# A nanobody against a DUF2914 domain-containing protein

The starting design is a 123-residue nanobody (VHH) that sets all three of its binding loops, the CDRs, against a DUF2914 domain-containing protein from a hydrothermal vent metagenome.

Target: MTEADDSLGKIYFFTNIRDLTGDTIIHRWIYKGKVKAEISFNIKGKRWRVWSSKNLWHTWTGQWKVEVVNQQNELLLTKIFEFRTVPLKKGTGKKNG

Starting design: QVQLVESGGGLVQAGGSLRLSCAASGSISRILRMGWYRQAPGKERELVAAIYSNGSTNYADSVKGRFTISRDNAKNTVYLQMNSLKPEDTAVYYCNFRDLRSDYFDVWTDSYWGKGTPVTVSS

In silico complex, binder last:
Amino acid sequence: MTEADDSLGKIYFFTNIRDLTGDTIIHRWIYKGKVKAEISFNIKGKRWRVWSSKNLWHTWTGQWKVEVVNQQNELLLTKIFEFRTVPLKKGTGKKNG
Amino acid sequence: QVQLVESGGGLVQAGGSLRLSCAASGSISRILRMGWYRQAPGKERELVAAIYSNGSTNYADSVKGRFTISRDNAKNTVYLQMNSLKPEDTAVYYCNFRDLRSDYFDVWTDSYWGKGTPVTVSS
Repeated sequence: MTEADDSLGKIYFFTNIRDLTGDTIIHRWIYKGKVKAEISFNIKGKRWRVWSSKNLWHTWTGQWKVEVVNQQNELLLTKIFEFRTVPLKKGTGKKNG
Repeated sequence: QVQLVESGGGLVQAGGSLRLSCAASGSISRILRMGWYRQAPGKERELVAAIYSNGSTNYADSVKGRFTISRDNAKNTVYLQMNSLKPEDTAVYYCNFRDLRSDYFDVWTDSYWGKGTPVTVSS
């Protein structure tokens, strides 16, 4: 059975931040070199945890990057992940199942 | 351990110039920001100038146009060129490095301070 189900994959990214009170932190979600979302957080404490999420359409497979930047656009942290689904397209039906 | 070594302070006549240097030694990861602060007797320490990893700078209004911050990334060294000095610039000048640290999902800075270098501007 093709796994061509229309459900979105929801991916979460979080950052624990220390000693950056007063800064603005941005999660920048990037796919194929294009920014797909930016989520900003104002850091108001000495220890501050932030998170963002994104629903990924099943055709948006491949490498994703989330950059963590500050208000001066300085890169603080980068995480790269691979988003994969199982949409197999064969000439005849496949599926061992 | 990171240690900061400052130099270049001293006594200078009003209108004169000084160039401060601050070099870091020890285990540095990635310097996010280098800066100079000053503290006159009886006053709180105040930011004078900062330079960020992307090269951008920030100056106190009182020094804008007279002071220039710069750095040598290869030597982990920051400089403060102080021109057109005034008696109100008299203070102990401290360098400060914010070293960017990260591990897994954590982002923070470790902050290091120099011992200070006195600058006296006579009229």

Residues are numbered sequentially along each chain, not by an antibody scheme. All structures are computed, and the effect of each mutation is inferred from the predicted interface rather than measured.

The binder's CDR3 runs along a target strand, with F105 and V107 hydrogen-bonding to its backbone. V107 also rests against target T15, L76 and L77. In CDR1, L32 lies against target E74 and L76, while CDR2 meets the target loop carrying Q72 and E74.

Every mutation is in the binder. Each mutant is made from, and compared with, the best design so far, called the working design.

## CDR3 beside target L76 and K79

Q: Binder L100 rests on target L76, and the backbone of Y104 hydrogen-bonds to target K79. Does L100D/Y104N enhance predicted binding?

A: No, it reduces predicted binding, and the mutant cannot be placed reliably on the target. A charged aspartate beside a leucine is a plausible cause, though this pair alone cannot separate the mutations.

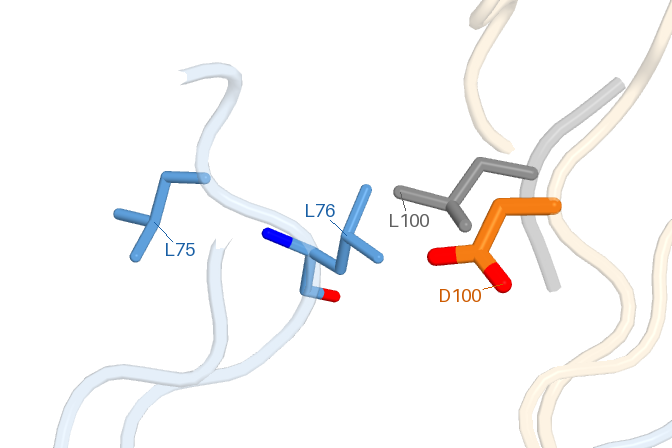
L100D laid onto the earlier pose near target L75 and L76, with the old side chain gray, the new one orange and target residues blue. These views use one predicted model apiece and draw its polar contacts as dashes; the text counts only contacts that most of the models share.

Q: L100F alone puts an aromatic ring in place of the leucine touching target L76. Should it be avoided?

A: Yes, predicted binding drops, again without a dependable pose. Phenylalanine is also nonpolar, so the site probably cares about size and shape too.

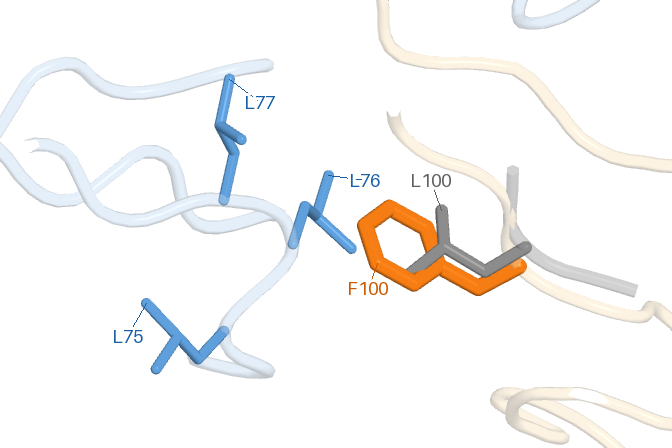
L100F beside target L75, L76 and L77.

Q: Binder Y104 reaches target K79 through its backbone. If Y104N were the only difference from the working design, would predicted binding remain the same?

A: No, it is predicted to increase, and Y104N is carried forward. The backbone bond simply persists, so the contacts do not explain the gain. The result does point to L100D as the liability in the first mutant.

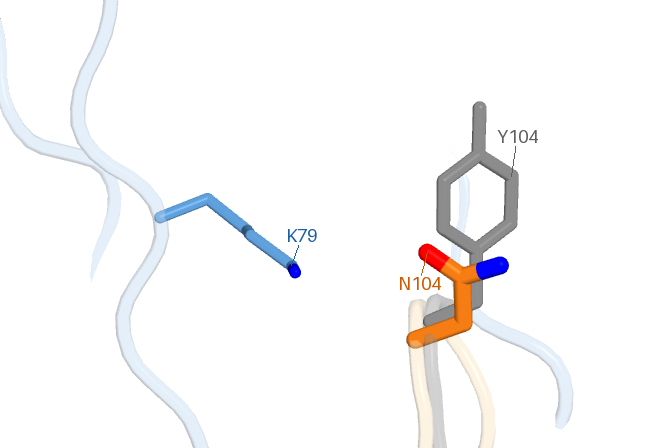
Y104N beside target K79.

## The Q72 loop and the nonpolar patch around target L76

Q: Binder Y52 leans on target Q72, and V107 sits among target T15, L76 and L77. True or false: Y52T/V107K would boost predicted affinity.

A: False; predicted affinity falls steeply, and no trustworthy pose emerges. Burying lysine's charge among leucines is probably costly, although losing the tyrosine ring may contribute.

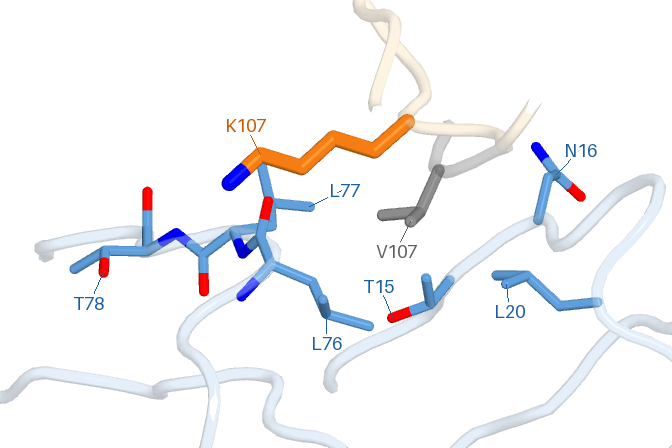
V107K laid onto the earlier pose near target T15, L20, L76 and L77.

Q: Y52W/V107I enlarges the same two residues, which face target Q72 and the patch around target L76. Is it predicted to be affinity-enhancing, affinity-reducing or neutral?

A: Neutral in the prediction, so neither mutation is kept. W52 hydrogen-bonds to target Q72 and touches E74, while I107 also reaches target V68. The patch seems to accept a slightly larger aliphatic residue, but added contacts need not mean a better design.

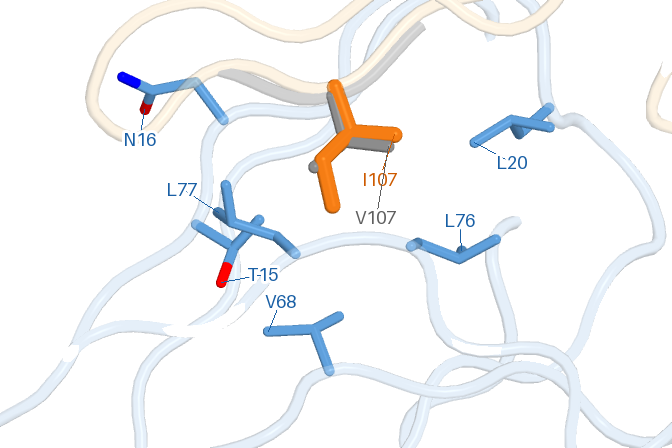
V107I among target T15, V68, L76 and L77.

Q: Binder N54 hydrogen-bonds to the backbone of target Q72 and, through its own backbone, to target E74. Does N54S enhance predicted binding?

A: No, predicted binding is about the same, and N54 stays. Serine loses the bond to target Q72 but keeps the one to E74 and lies against that residue. The asparagine's side-chain bond appears dispensable.

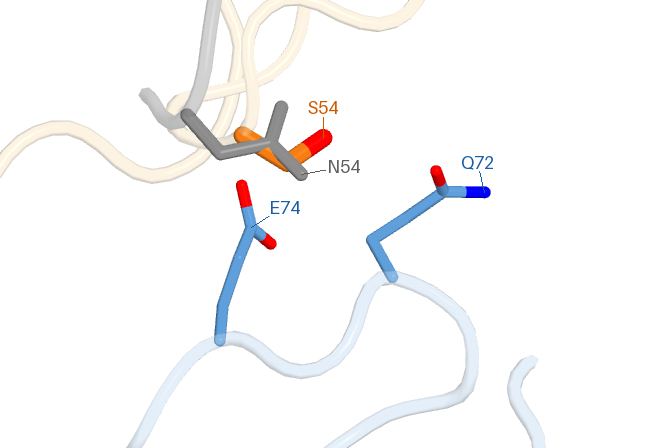
N54S beside target Q72 and E74.

Q: In the working design, L32 only grazes target E74 and L76, and W108 lies against target R18. Should L32H/W108E be avoided?

A: Yes, predicted binding drops sharply and the pose becomes uncertain. Glutamate could in principle pair with arginine, but it lacks tryptophan's broad, flat surface. That loss, the histidine or both may be responsible.

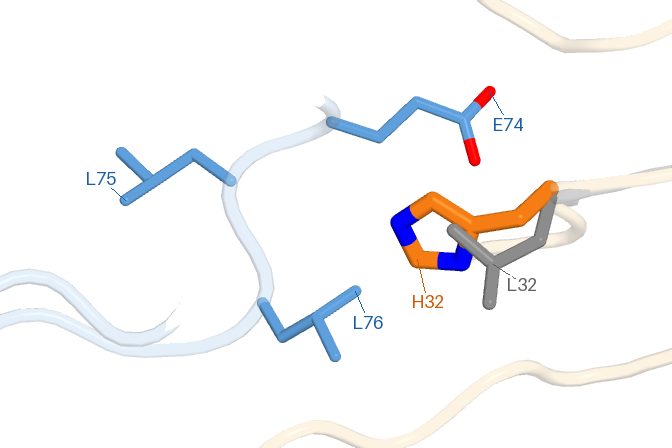
L32H laid onto the earlier pose near target E74, L75 and L76.

Q: Binder V107 touches target T15, L76 and L77 while pairing with the backbone of target N16 and R18. If V107H were the only change, would predicted binding remain the same?

A: No, it is predicted to decrease greatly, leaving no reliable pose. A polar ring probably suits this nonpolar patch poorly and may disturb the backbone pairing as well.

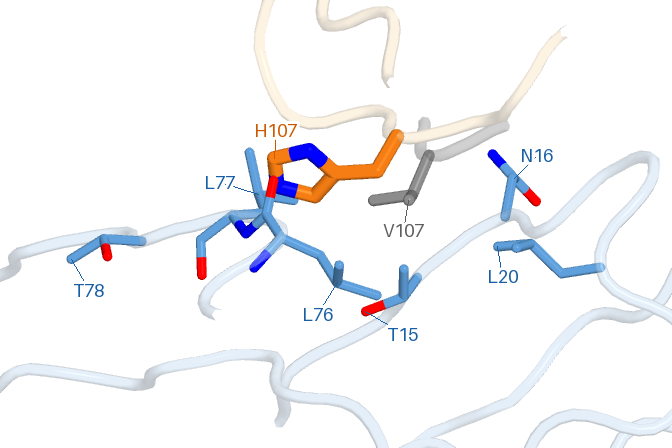
V107H laid onto the earlier pose near target T15, N16, L76 and L77.

Q: Binder L32 brushes target E74 and L76, and S53 hydrogen-bonds to target E74 through both backbone and side chain. True or false: L32Y/S53G would boost predicted affinity.

A: True, predicted affinity goes up, and both mutations join the working design. Y32 settles against target L20, D23 and L76 and hydrogen-bonds to D23 and N70. G53 keeps the backbone bond to target E74. Tyrosine plausibly suits this mixed surface, offering a ring to the leucines and a hydroxyl to the polar groups, though glycine may share the credit.

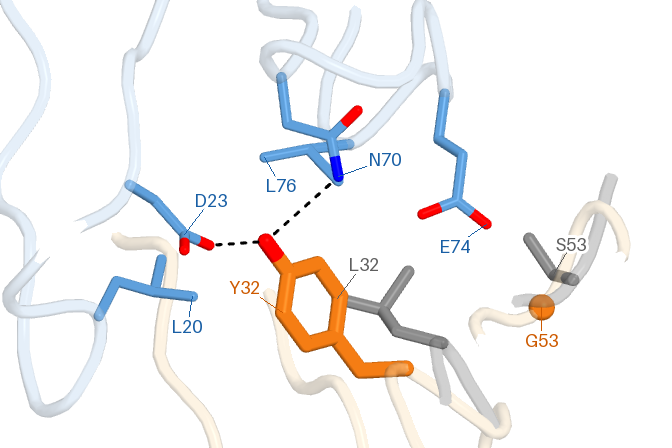
L32Y/S53G with target L20, D23, N70, E74 and L76.

## The strand edge and the surface around target D23

Q: The backbone of binder N104 bonds to target K79, and V107 contacts target L76 and L77. Classify N104G/V107T by its predicted effect: affinity-enhancing, affinity-reducing or neutral.

A: Strongly affinity-reducing in the prediction, with no convincing pose. Threonine has nearly valine's shape, so its hydroxyl may be unwelcome among the leucines. Glycine may also make CDR3 too flexible.

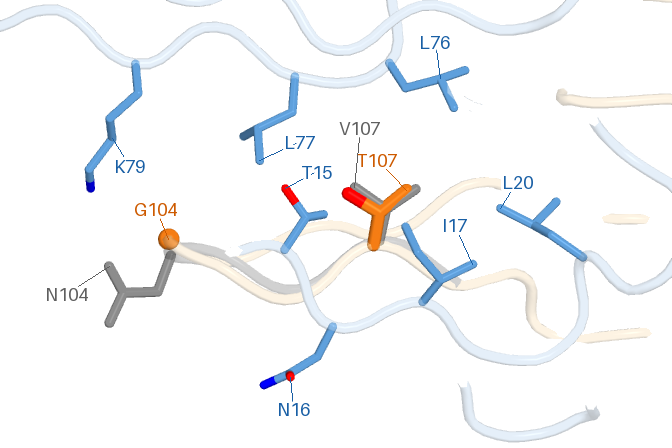
N104G/V107T with target N16, L76, L77 and K79.

Q: Binder N54 contacts target Q72 and E74, while F105 lies against target F13 and K79 and pairs with the N16 backbone. Does N54S/F105H enhance predicted binding?

A: No, predicted binding is essentially unaltered, and the working design stands. S54 again loses the bond to target Q72. H105 keeps phenylalanine's contacts, touches target F14 and hydrogen-bonds to its backbone, suggesting that either ring can serve here.

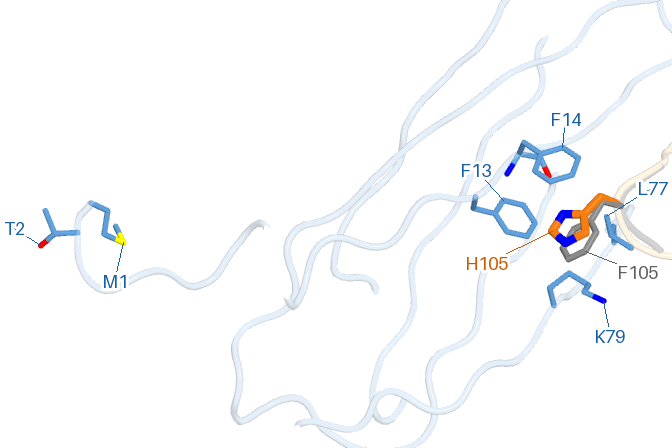
F105H near target F13, F14 and K79.

Q: Binder Y32 spans target L20, D23, N70 and L76, and F105 meets target F13 and K79. Should Y32S/F105H be avoided?

A: Yes, predicted binding drops. S32 merely skims target E74, and binder N54 loses its hold on that residue. H105 sits as it does in the previous, neutral mutant, so the missing tyrosine is the likelier cause.

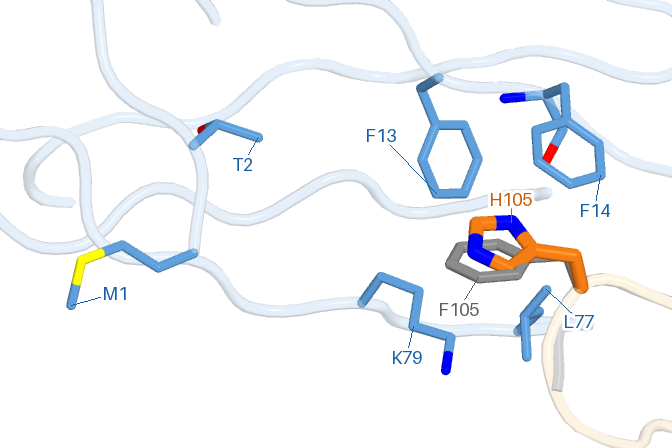
F105H, in the Y32S/F105H mutant, near target F13, F14 and K79.

Q: Binder Y52 rests on target Q72, and S102 is at the fringe of target L76 and L77. If Y52W/S102T were the only difference, would predicted binding remain the same?

A: No, it is predicted to increase, and both mutations are adopted. Each new residue keeps the old one's partners. Elsewhere, binder N104 gains a side-chain hydrogen bond to target K79, and binder S56 leaves target Q72. These shifts do not clearly explain the gain or show which mutation supplies it.

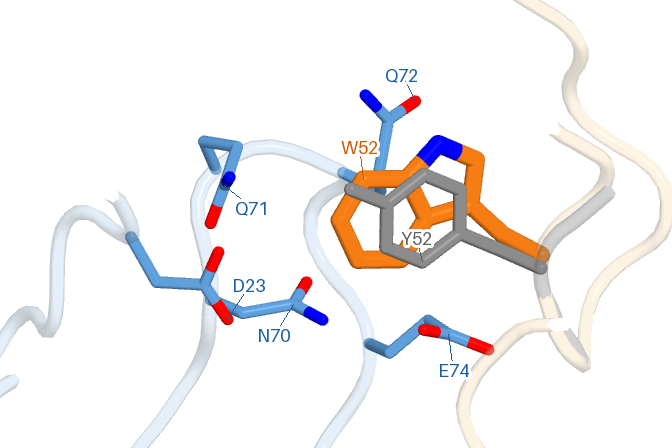
Y52W near target N70, Q71, Q72 and E74.

Q: Binder Y32 covers target L20 and L76 and bonds to D23 and N70, while binder N104 bonds to target K79. True or false: Y32G/N104D would boost predicted affinity.

A: False; predicted affinity goes far down. D104 forms a salt bridge with target K79, but G32 has only a glancing contact with target E74, and binder N54 again lets go of that residue. The new charge pair apparently cannot make up for removing the tyrosine.

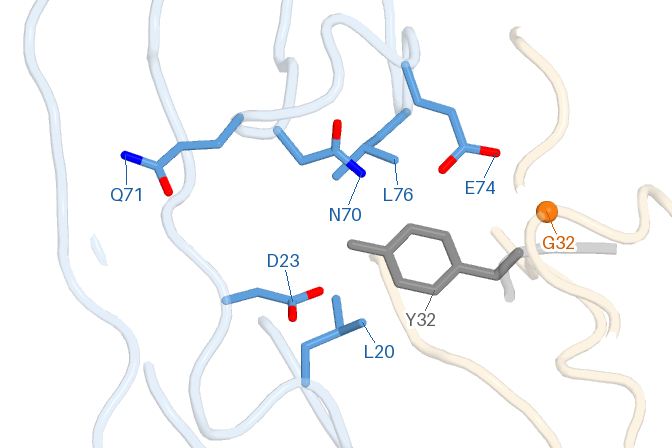
Y32G near target L20, D23, N70, E74 and L76.

## The CDR3 contact surface and the rim

Q: Binder V107 nestles against target T15, L76 and L77. Is V107F predicted to be affinity-enhancing, affinity-reducing or neutral?

A: Affinity-reducing, as modelled. F107 keeps the backbone pairing and reaches target I17, L20, I25 and V68, but leaves L77. Binder G53 and N104 lose their backbone bonds to the target, and F105 parts from target F14. Despite some new contacts elsewhere, the bulky ring seems to push the interface out of alignment.

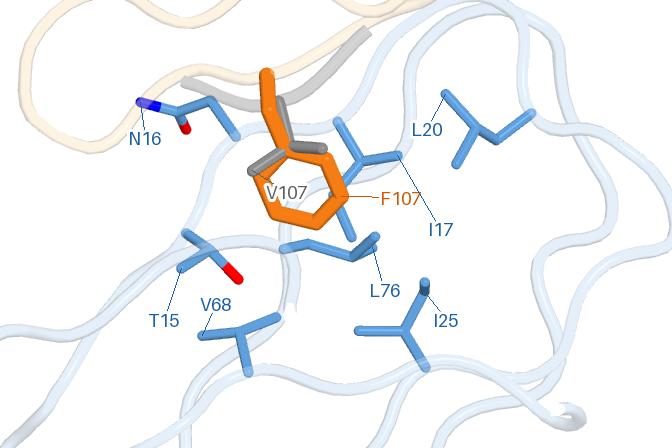
V107F among target T15, I17, L20, I25, V68 and L76.

Q: Binder T102 lightly touches target L76 and L77, while T109 bonds to the backbone of target R18 and D19 and rests on L20. Does T102W/T109R enhance predicted binding?

A: No, it greatly reduces predicted binding, and the pose is unresolved. Both replacements are much larger, so crowding is plausible, and the arginine may also be repelled by target R18.

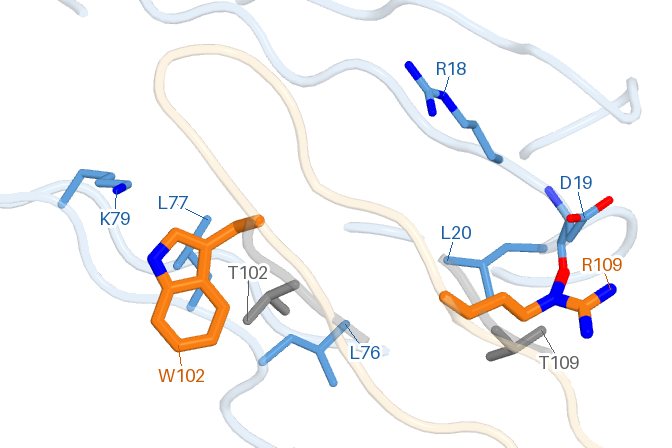
T102W/T109R with target R18, D19, L20, L76 and L77.

Q: Binder V107 occupies the patch around target L76, and T109 contacts target R18, D19 and L20. Should V107I/T109V be avoided?

A: Not necessarily; it is predicted to be neutral, though it is not kept. I107 trades target T15 for I17 and V68. V109 loses threonine's hydrogen bonds but lies against target D19 and L20. Compact, branched side chains seem acceptable at both positions, although opposing effects could be cancelling.

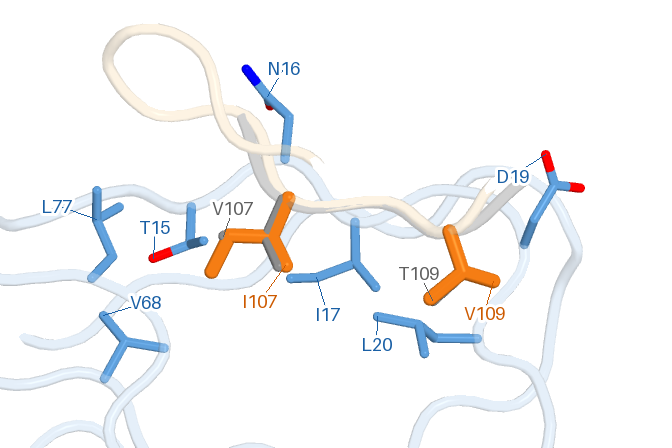
V107I/T109V with target I17, D19, L20, V68 and L77.

Q: Neither N58 nor D110 of the binder touches the target consistently. If N58D/D110E were the only difference, would predicted binding remain the same?

A: Yes, it is expected to stay about level, and the working design is unchanged. D58 just brushes target Q72, and E110 finds no regular partner. These modest changes probably lie too far out to matter.

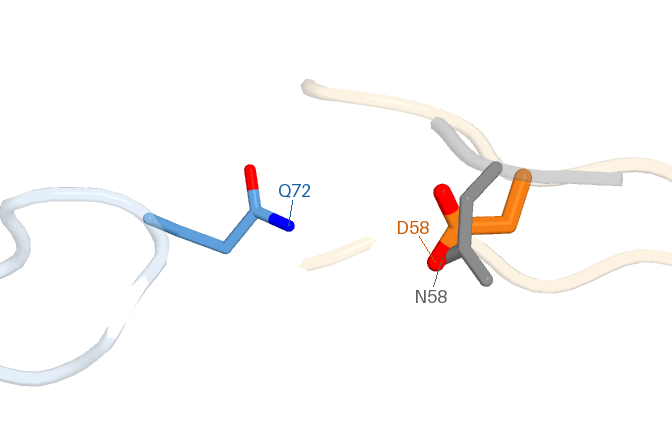
N58D near target Q72.

## What this target wants from a binder

The best design overall carries L32Y/Y52W/S53G/S102T/Y104N. It is predicted to bind far better than the starting design, and its interface is modelled with moderate confidence.

Final design: QVQLVESGGGLVQAGGSLRLSCAASGSISRIYRMGWYRQAPGKERELVAAIWGNGSTNYADSVKGRFTISRDNAKNTVYLQMNSLKPEDTAVYYCNFRDLRTDNFDVWTDSYWGKGTPVTVSS

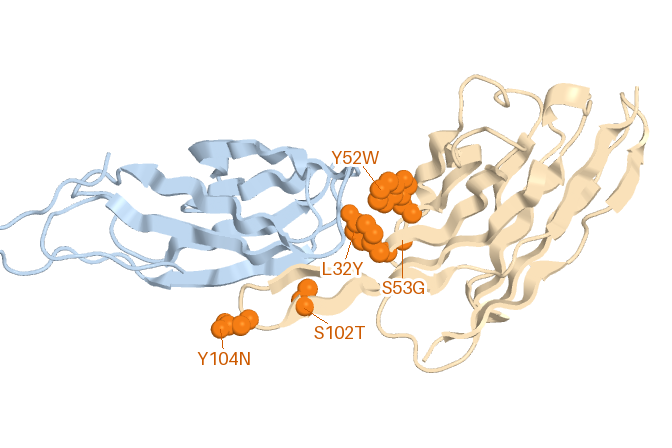
The whole final complex, with the target pale blue, the binder pale orange and the side chains that differ from the start as orange spheres.

The predictions favor a CDR3 whose backbone pairs with target N16 and R18 through binder positions 105, 107 and 109. Position 107 does best with a compact aliphatic residue, valine or isoleucine, against target L76 and L77. Leucine is preferred at 100, and asparagine over tyrosine at 104. Position 105 appears to accept phenylalanine or histidine, and 109 threonine or valine. Binder W108, against target R18, seems worth keeping, though it is never changed alone.

In CDR1, the predictions favor tyrosine at 32, bridging target L20 and L76 and the polar D23 and N70. In CDR2, they favor an aromatic residue at 52 against target Q72 and backbone bonds from 53 and 54 to target E74. The gains from L32Y/S53G and Y52W/S102T are established only for the pairs.

The predictions argue against rings at 107, and probably against polar or charged residues there. They also disfavor aspartate or phenylalanine at 100, mutants that shrink Y32, and bulky residues at 102 and 109 together. A good fit of size and polarity appears to matter more than extra contacts.